Q: What surface of the target does the binder cover?

A: The antibody Fv covers a patch of helices and loops on a bacterial DUF3768 domain-containing protein, where hydrophobic side chains lie among charged ones. All structures and binding effects here are computed, with no experimental measurement behind them.

Q: These are the sequences.

Target: MNTEEITKIAALNDEYRRGTRFTVTRGVQEVIDFLGLIQAVRDYANFNEDNDPYGEHAFGKLDWYEETIYWKIDYYDQMLETWHSPLSPDCHRVLTIMLAEEY

Starting design: VH: QVQLVQSGAEVKKPGASVKVSCKASGYTFTDYAITWVRQAPGQGLEWMGWIIIEYDFTNYAQRLQGRVTMTTDTSTSTAYMELRSLRSDDTAVYYCARINKEPGYSYAYSFDPWGQGTLVTVSS VL: DIQMTQSPSSLSASVGDRVTITCRASQSIYDALNWYQQKPGKAPKLLISAASSLQSGVPSRFSGSGSGTDFTLTISSLQPDDFATYYCQQSLYNRYTFGQGTKLEIK

Predicted starting complex, target first:
């Protein structure tokens, strides 16, 4: 996959993460300042070669008080059954926010 | 003037559902979360849940999980709370309130203003 | 869920008295605690946020203090308008729980 395709995937993922749809795990619902955490995930920009080696902006890690939080975007077909290309207009993204121990 | 105005009193039978409305005015509706709180006659305040309007995201009190749904209509700046499978102990005044982030704090919130309340009576 | 316990459940006092109501959280909530006043037939009214921040339009005879698990609402000189039920409420954890209430009655 070339640099132009990766840049487009990152832009689509950033747009999706700043949107209105996400899933949270049970553990994330019990953290300090849940409302603030949701906004921090939306505003996440700490991508580097160690945490985002493919440059897709599909995964992130943040410290939140005494917890380590992960978020990820997975790519599915419209039936939510199998992997689908992140460049496809038919791709259904799922954003999940979880505790590191729930990963 | 920031204001929340709720729908009128309702009388329901056990097993029915009720949907209470809460119309906001005087502020940007999508900038704030809305919470619902109920109060049975002679009892204290019971938090029911909230909705983050911008994200269309809800969280409910554990004992109400599965019976309550909170929604909004952003075109009319109106929040809704629906409680299903009503029981006589659901008789209460139901309030909506706006959730505010406390200035100068990263983690503190408060409820202001409150709607005037909606009495729901479940007759046995 | 965080349990919020108020004390006393009720009290009688005279105009001019100093009144103290306490609230205890089952675990630390930092200073993320609010106080509400409710009169019969009316919605609750926010008095104090973040343990000690007095809301606009609330008389200065009301004050709040505390952090962690132990919090206090004080009315320095009780007025006739202050006879009501008072609730504390935590806002640190997502399921925002209330204390059971303290009814303040005229003696």
């Amino acid at each position: 996959m070339n640099t132009e395709e990766i840049t487009k995937i990152a832009a689509l993922n950033d747009e999706y993460r700043r949107g209105t749809r996400f899933t949270v795990t049970r553990g994330v619902q019990e953290v300090i300042d849940f409302l603030g955490l949701i906004q921090a995930v939306r505003d996440y920009a700490n991508f580097n070669e160690d945490n985002d080696p493919y440059g897709e902006h599909a995964f992130g890690k943040l410290d939140w008080y005494e917890e380590t939080i992960y978020w990820k975007i997975d790519y599915y077909d419209q039936m939510l059954e199998t992997w689908h290309s992140p460049l496809s207009p038919d791709c259904h993204r799922v954003l999940t926010i979880m505790l590191a121990e729930e990963y | 003037q920031v204001q929340l105005v709720q729908s009128g009193a309702e009388v329901k039978k056990p097993g029915a559902s009720v949907k209470v409305s809460c119309k906001a005015s005087g502020y940007t509706f999508t900038d704030y979360a809305i919470t619902w709180v109920r109060q049975a006659p002679g009892q204290g305040l019971e938090w029911m849940g909230w909705i983050i309007i911008e994200y269309d995201f809800t969280n409910y009190a554990q004992r109400l999980q599965g019976r309550v749904t909170m929604t909004t209509d952003t075109s009319t700046s109106t929040a809704y709370m629906e409680l299903r499978s009503l029981r006589s102990d659901d008789t209460a005044v139901y309030y909506c309130a706006r959730i505010n982030k406390e200035p100068g704090y990263s983690y503190a919130y408060s409820f202001d203003p409150w709607g005037q309340g909606t009495l729901v009576t479940v007759s046995s | 869920d965080i349990q919020m316990t108020q004390s006393p459940s009720s009290l009688s006092a005279s105009v001019g008295d100093r009144v103290t109501i306490t609230c205890r959280a089952s675990q630390s909530i930092y200073d993320a605690l609010n106080w509400y006043q409710q009169k019969p037939g009316k919605a609750p009214k926010l008095l104090i946020s973040a343990a000690s921040s007095l809301q606009s339009g609330v008389p200065s005879r009301f004050s709040g203090s505390g952090s962690g698990t132990d919090f206090t609402l004080t009315i320095s000189s009780l007025q006739p308008d202050d006879f009501a039920t008072y609730y504390c409420q935590q806002s640190l954890y997502n399921r925002y729980t209330f204390g059971q209430g303290t009814k303040l009655e005229i003696k």

How are residues identified?

A: Numbering is sequential along each chain. Binder residues are marked heavy or light, and the rest belong to the target. Each candidate is compared with the working design, the best so far.

Q: What about heavy Y107F with light Y93L?

A: Heavy Y107 rests on D33, and light Y93 on V31 and I32. The pair is expected to hurt badly. No reliable pose emerges, so the cost could lie in the lost heavy-chain hydroxyl, the lost light-chain ring, or both.

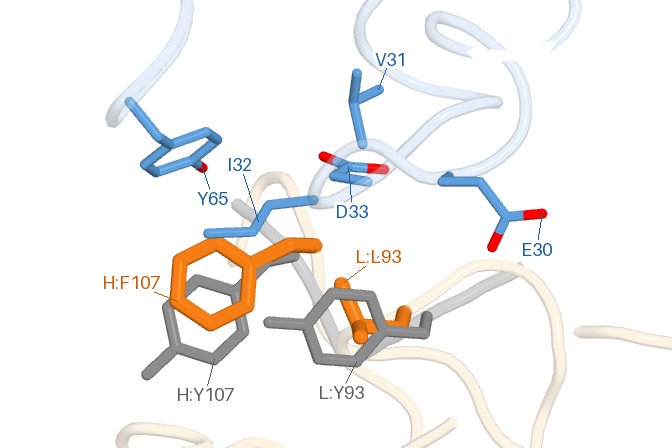
Heavy Y107F and light Y93L near V31, I32 and D33, with old side chains gray, new ones orange and target residues blue. Only one of the repeated predictions is pictured each time, with dashes for its possible hydrogen bonds; the text follows the consensus of the predictions, so the two can differ.

Q: And heavy Y55L with light N94K?

A: Heavy Y55 lies against F22, I38 and R42 and hydrogen-bonds to Q39 and R42. Light N94 touches F34 and bonds to the Q29 backbone. These edits are expected to help, and both enter the working design. The leucine meets T20, F22 and R42, while the lysine bonds to Q29 and lies along it and F34. Heavy S106 also gains a hydrogen bond to Y65. Lysine's long reach may suit this acidic neighborhood, but neither edit is tested alone.

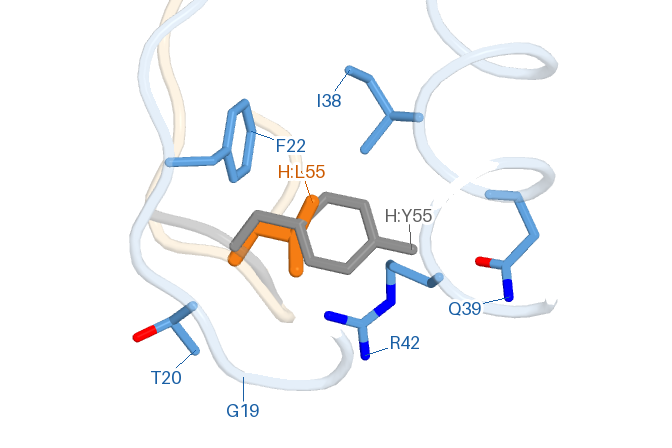
Heavy Y55L beside T20, F22, I38, Q39 and R42.

Q: How does heavy Y109L with light K94L fare?

A: Heavy Y109 hydrogen-bonds to D33 and covers D33 and L35; light K94 holds Q29 and F34. Expect this to hurt greatly. The heavy leucine only grazes L35, and the light one keeps its packing without the bond to Q29. Losing both polar groups probably matters.

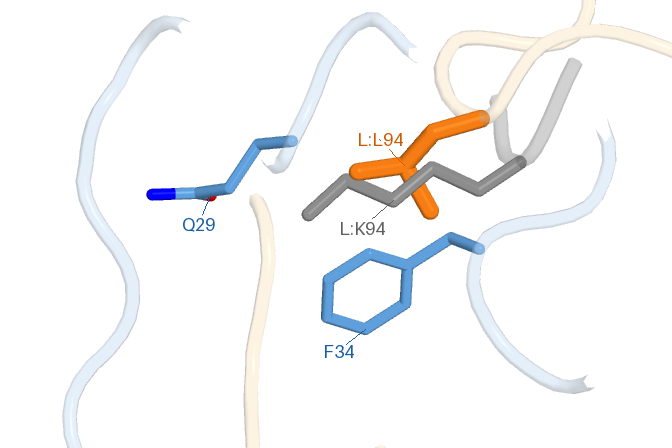
Light K94L beside Q29 and F34.

Q: What of heavy S106D with light Y30R?

A: Heavy S106 bonds to Y65, and light Y30 leans on I32 and Y65. Little change is expected, and the working design stays. Both replacements only skim the target, suggesting that the old contacts are dispensable.

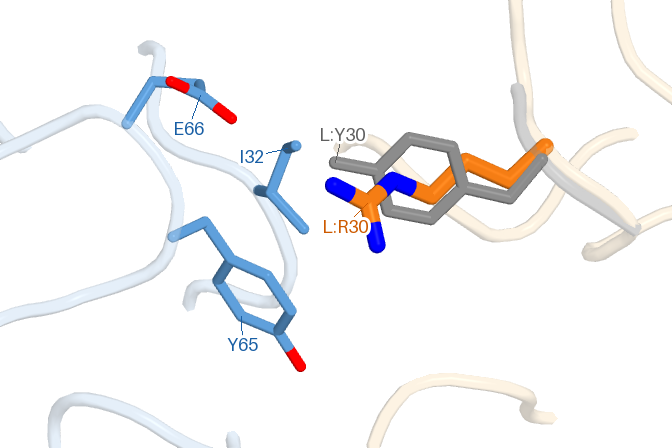
Light Y30R near I32, Y65 and E66.

Q: Heavy Y109D with light Y30V?

A: The heavy tyrosine engages D33 and L35, the light one I32 and Y65. This candidate is expected to hurt severely. Its pose is uncertain; plausibly, aspartate gives up the ring's packing and repels D33.

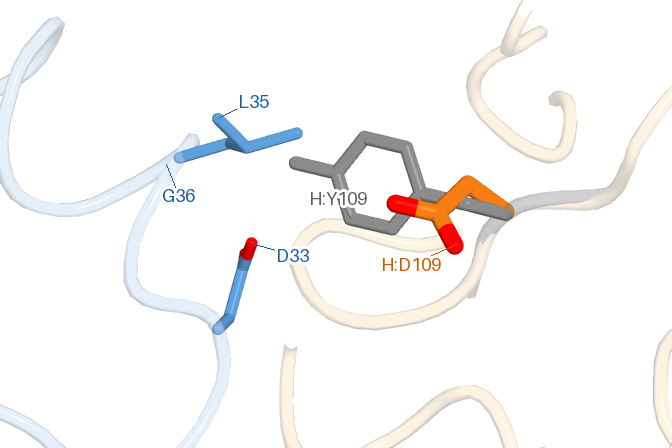
Heavy Y109D, overlaid on the earlier pose, near D33, L35 and G36.

Q: Suppose heavy F111L accompanies light Y30R?

A: Heavy F111 has no stable target contact, while light Y30 touches I32 and Y65. The prediction is essentially level, so neither edit is kept. The leucine also stays off the target, and the arginine lies on Y65, perhaps standing in for the ring.

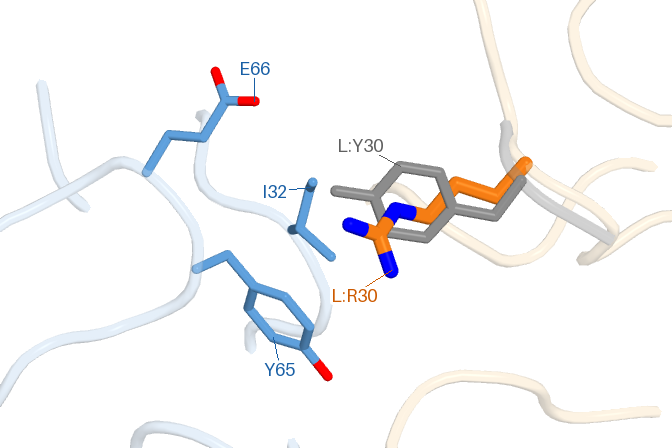
Light Y30R with I32, Y65 and E66.

Q: And heavy A108V with light Y30R?

A: Heavy A108 makes no lasting contact, and light Y30 still meets I32 and Y65. This is expected neither to help nor to hurt, and is set aside. Valine adds no contact, arginine brushes Y65, and heavy S106 loses its hydrogen bond, which again seems to matter little.

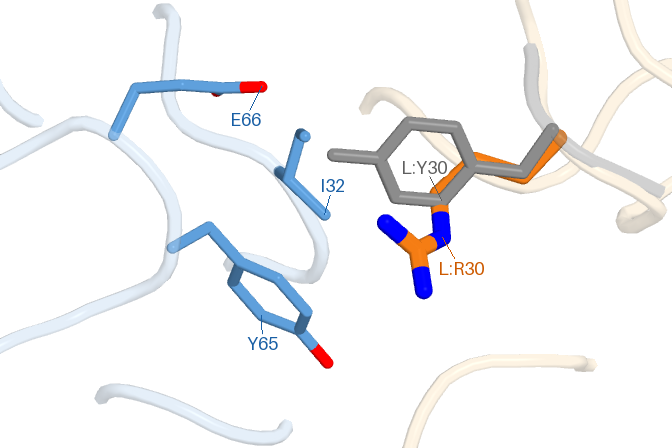
Light Y30R alongside I32, Y65 and E66.

Q: What happens with light L92W/K94F?

A: Light L92 sits against I32 and forms a backbone-to-backbone hydrogen bond with D33; light K94 engages Q29 and F34. The edits are expected to hurt a great deal. No dependable pose remains, perhaps because two large rings crowd a closely fitted loop.

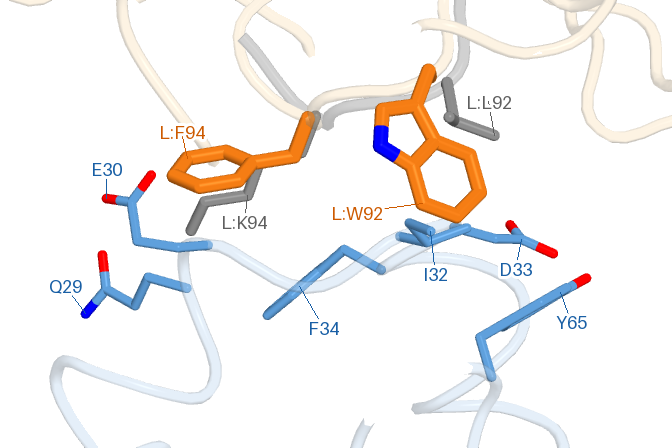
Light L92W/K94F, overlaid on the earlier pose, near Q29, I32, D33 and F34.

Q: Light Y93E/Y96I?

A: Light Y93 covers V31 and I32, while light Y96 just reaches L35. Predicted binding is hurt sharply. The model cannot place the binder with confidence, and glutamate would be a poor partner for hydrophobic residues next to the acidic E30.

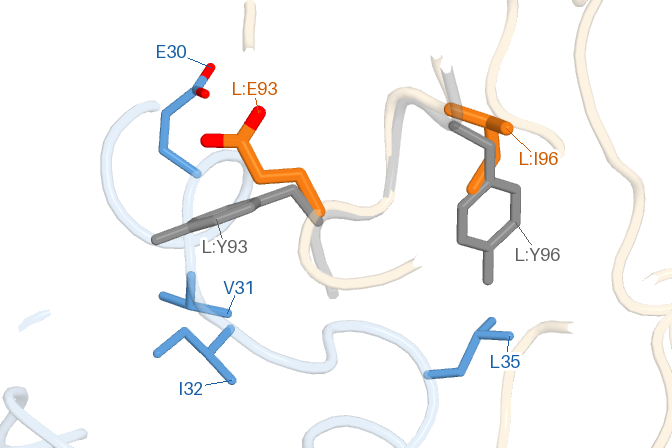
Light Y93E/Y96I, overlaid on the earlier pose, near E30, V31, I32 and L35.

Q: What about light Y93P/K94N?

A: The tyrosine rests on V31 and I32, the lysine on Q29 and F34. This too is expected to hurt badly. The pose is unresolved. Since the starting design accommodates that asparagine, suspicion falls on proline, which removes the ring and constrains the backbone.

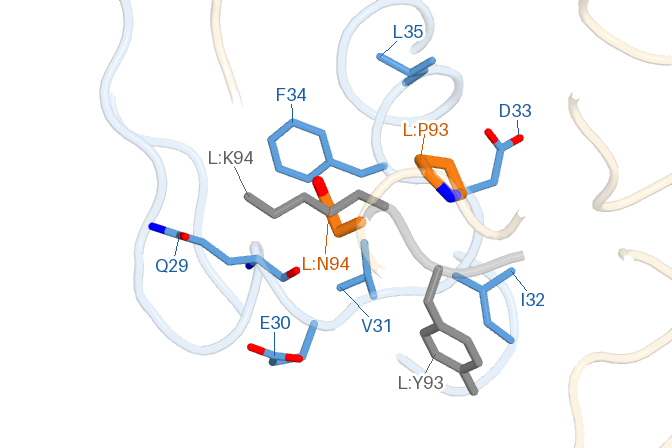
Light Y93P/K94N, overlaid on the earlier pose, along Q29 through L35.

Q: And light L92Y/Y93S?

A: Both original residues contact I32; light L92 also bonds to the D33 backbone, and light Y93 touches V31. Expect it to hurt substantially. There is no trustworthy pose, but a ring one position earlier seems unable to replace the one lost.

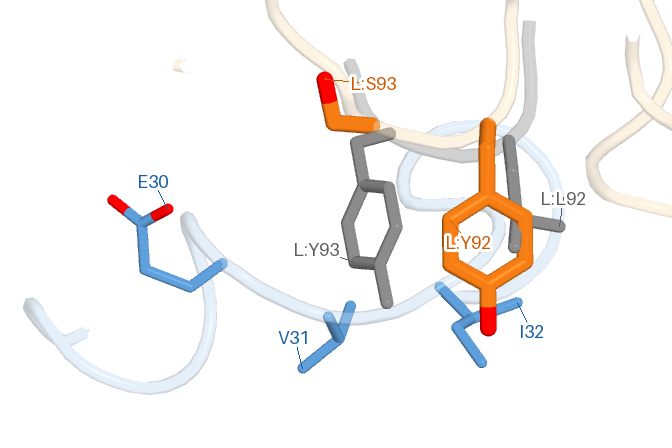
Light L92Y/Y93S, overlaid on the earlier pose, near E30, V31 and I32.

Q: How about heavy E54D/F57A?

A: Heavy E54 forms a salt bridge with R42, and heavy F57 nestles against F22 and F34. Shortening both is expected to hurt greatly. No convincing pose results. Aspartate may fall short of R42, and alanine probably leaves a gap beside the target's rings.

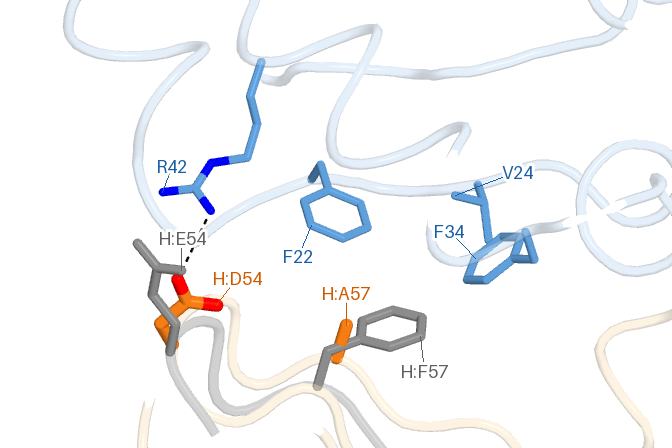
Heavy E54D/F57A near F22, V24, F34 and R42.

Q: Heavy S106Y with light Y93R?

A: The serine bonds to Y65, and the tyrosine covers V31 and I32. The combination is expected to hurt considerably. The new heavy tyrosine hardly reaches D33 and Y65. Arginine keeps I32, bonds to the E30 backbone and forms a salt bridge with E66, but loses V31. Those polar gains may not repay the missing ring.

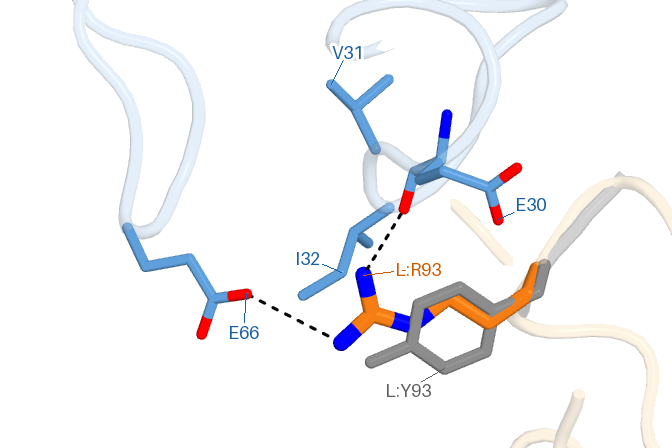
Light Y93R among E30, V31, I32 and E66.

Q: What does heavy S106H with light Y96I do?

A: Heavy S106 bonds to Y65, and light Y96 grazes L35. The expectation is that this hurts badly. Histidine only brushes D33 and Y65, and isoleucine has no steady contact. These small losses do not explain the drop.

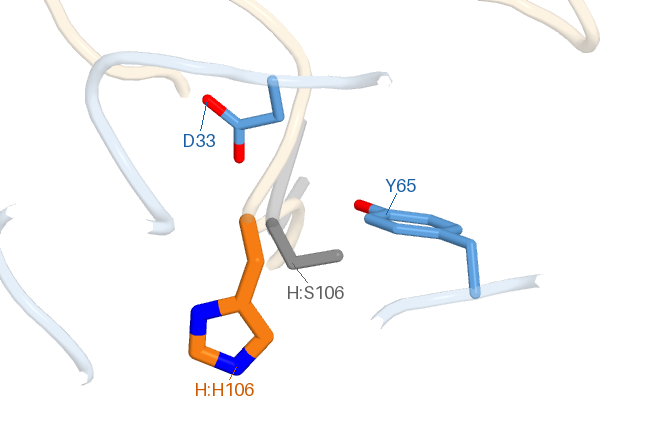
Heavy S106H beside D33 and Y65.

Q: Heavy Y107H with light K94T?

A: Heavy Y107 lies on D33 and Y65, and light K94 holds Q29 and F34. Together the edits are expected to hurt markedly. Histidine keeps D33 and bonds to Y65, but threonine scarcely reaches Q29, V31 and F34. Heavy S106 also loses its bond and light Y30 leaves I32, suggesting a looser fit overall.

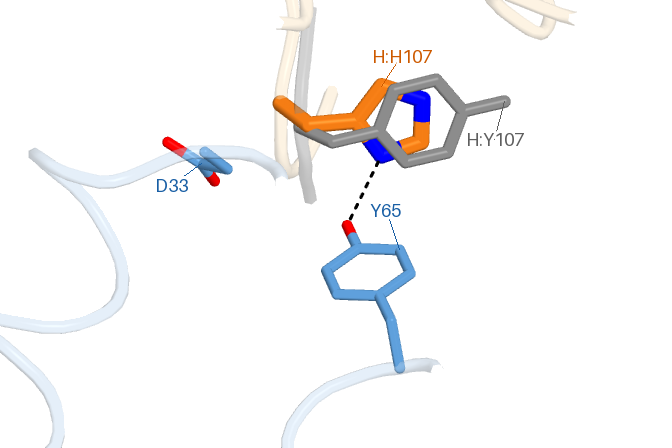
Heavy Y107H beside D33 and Y65.

Q: And light Y30R/D31S?

A: Light Y30 touches I32 and Y65, while light D31 has no stable contact. The pair is expected to help and becomes the working design. Arginine lies on Y65, and serine stays off the target. With other partners the arginine changes little, so removing a negative charge near this acidic surface may make the difference, though light D31S is never tested alone.

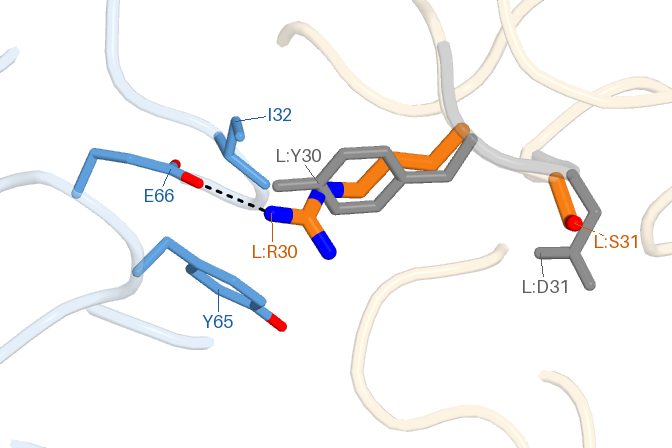
Light Y30R/D31S near I32, Y65 and E66.

Q: Which design is best overall?

A: The one carrying heavy Y55L and light Y30R/D31S/N94K. It has a confidently modelled interface and is predicted to bind far better than the start.

Final design: VH: QVQLVQSGAEVKKPGASVKVSCKASGYTFTDYAITWVRQAPGQGLEWMGWIIIELDFTNYAQRLQGRVTMTTDTSTSTAYMELRSLRSDDTAVYYCARINKEPGYSYAYSFDPWGQGTLVTVSS VL: DIQMTQSPSSLSASVGDRVTITCRASQSIRSALNWYQQKPGKAPKLLISAASSLQSGVPSRFSGSGSGTDFTLTISSLQPDDFATYYCQQSLYKRYTFGQGTKLEIK

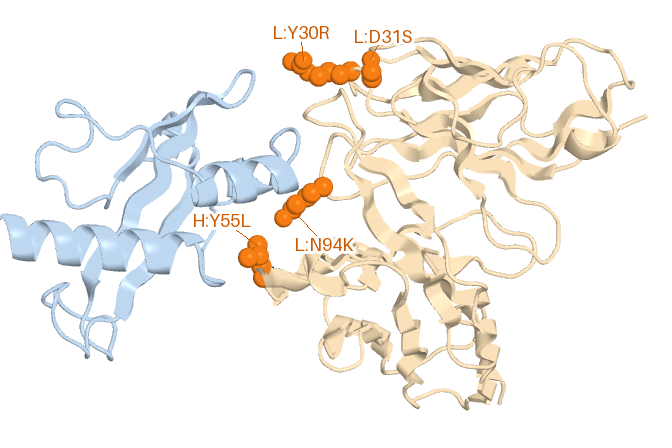
The final complex, with the target pale blue, the binder pale orange and side chains that differ from the start as orange spheres.

Q: What does this target want from a binder?

A: The predictions favor close packing along Q29 to L35, backed by complementary charges. That means tyrosine at light 93 over V31 and I32, leucine at light 92 with its backbone bond to D33, and tyrosines at heavy 107 and 109 against D33, the latter hydrogen-bonding to it. Heavy W50, I52 and F57 together cover F22, F34 and L35, and leucine suffices at heavy 55.

Among charged residues, they favor heavy E54 against R42, light R95 against E30 and light K94 reaching Q29, with arginine and a neutral serine at light 30 and 31.

They disfavor replacing the ring at light 93, heavy 109 or heavy 57, putting rings at light 92 or heavy 106, and giving up lysine at light 94. Because every candidate pairs two edits, each single-position preference remains an inference.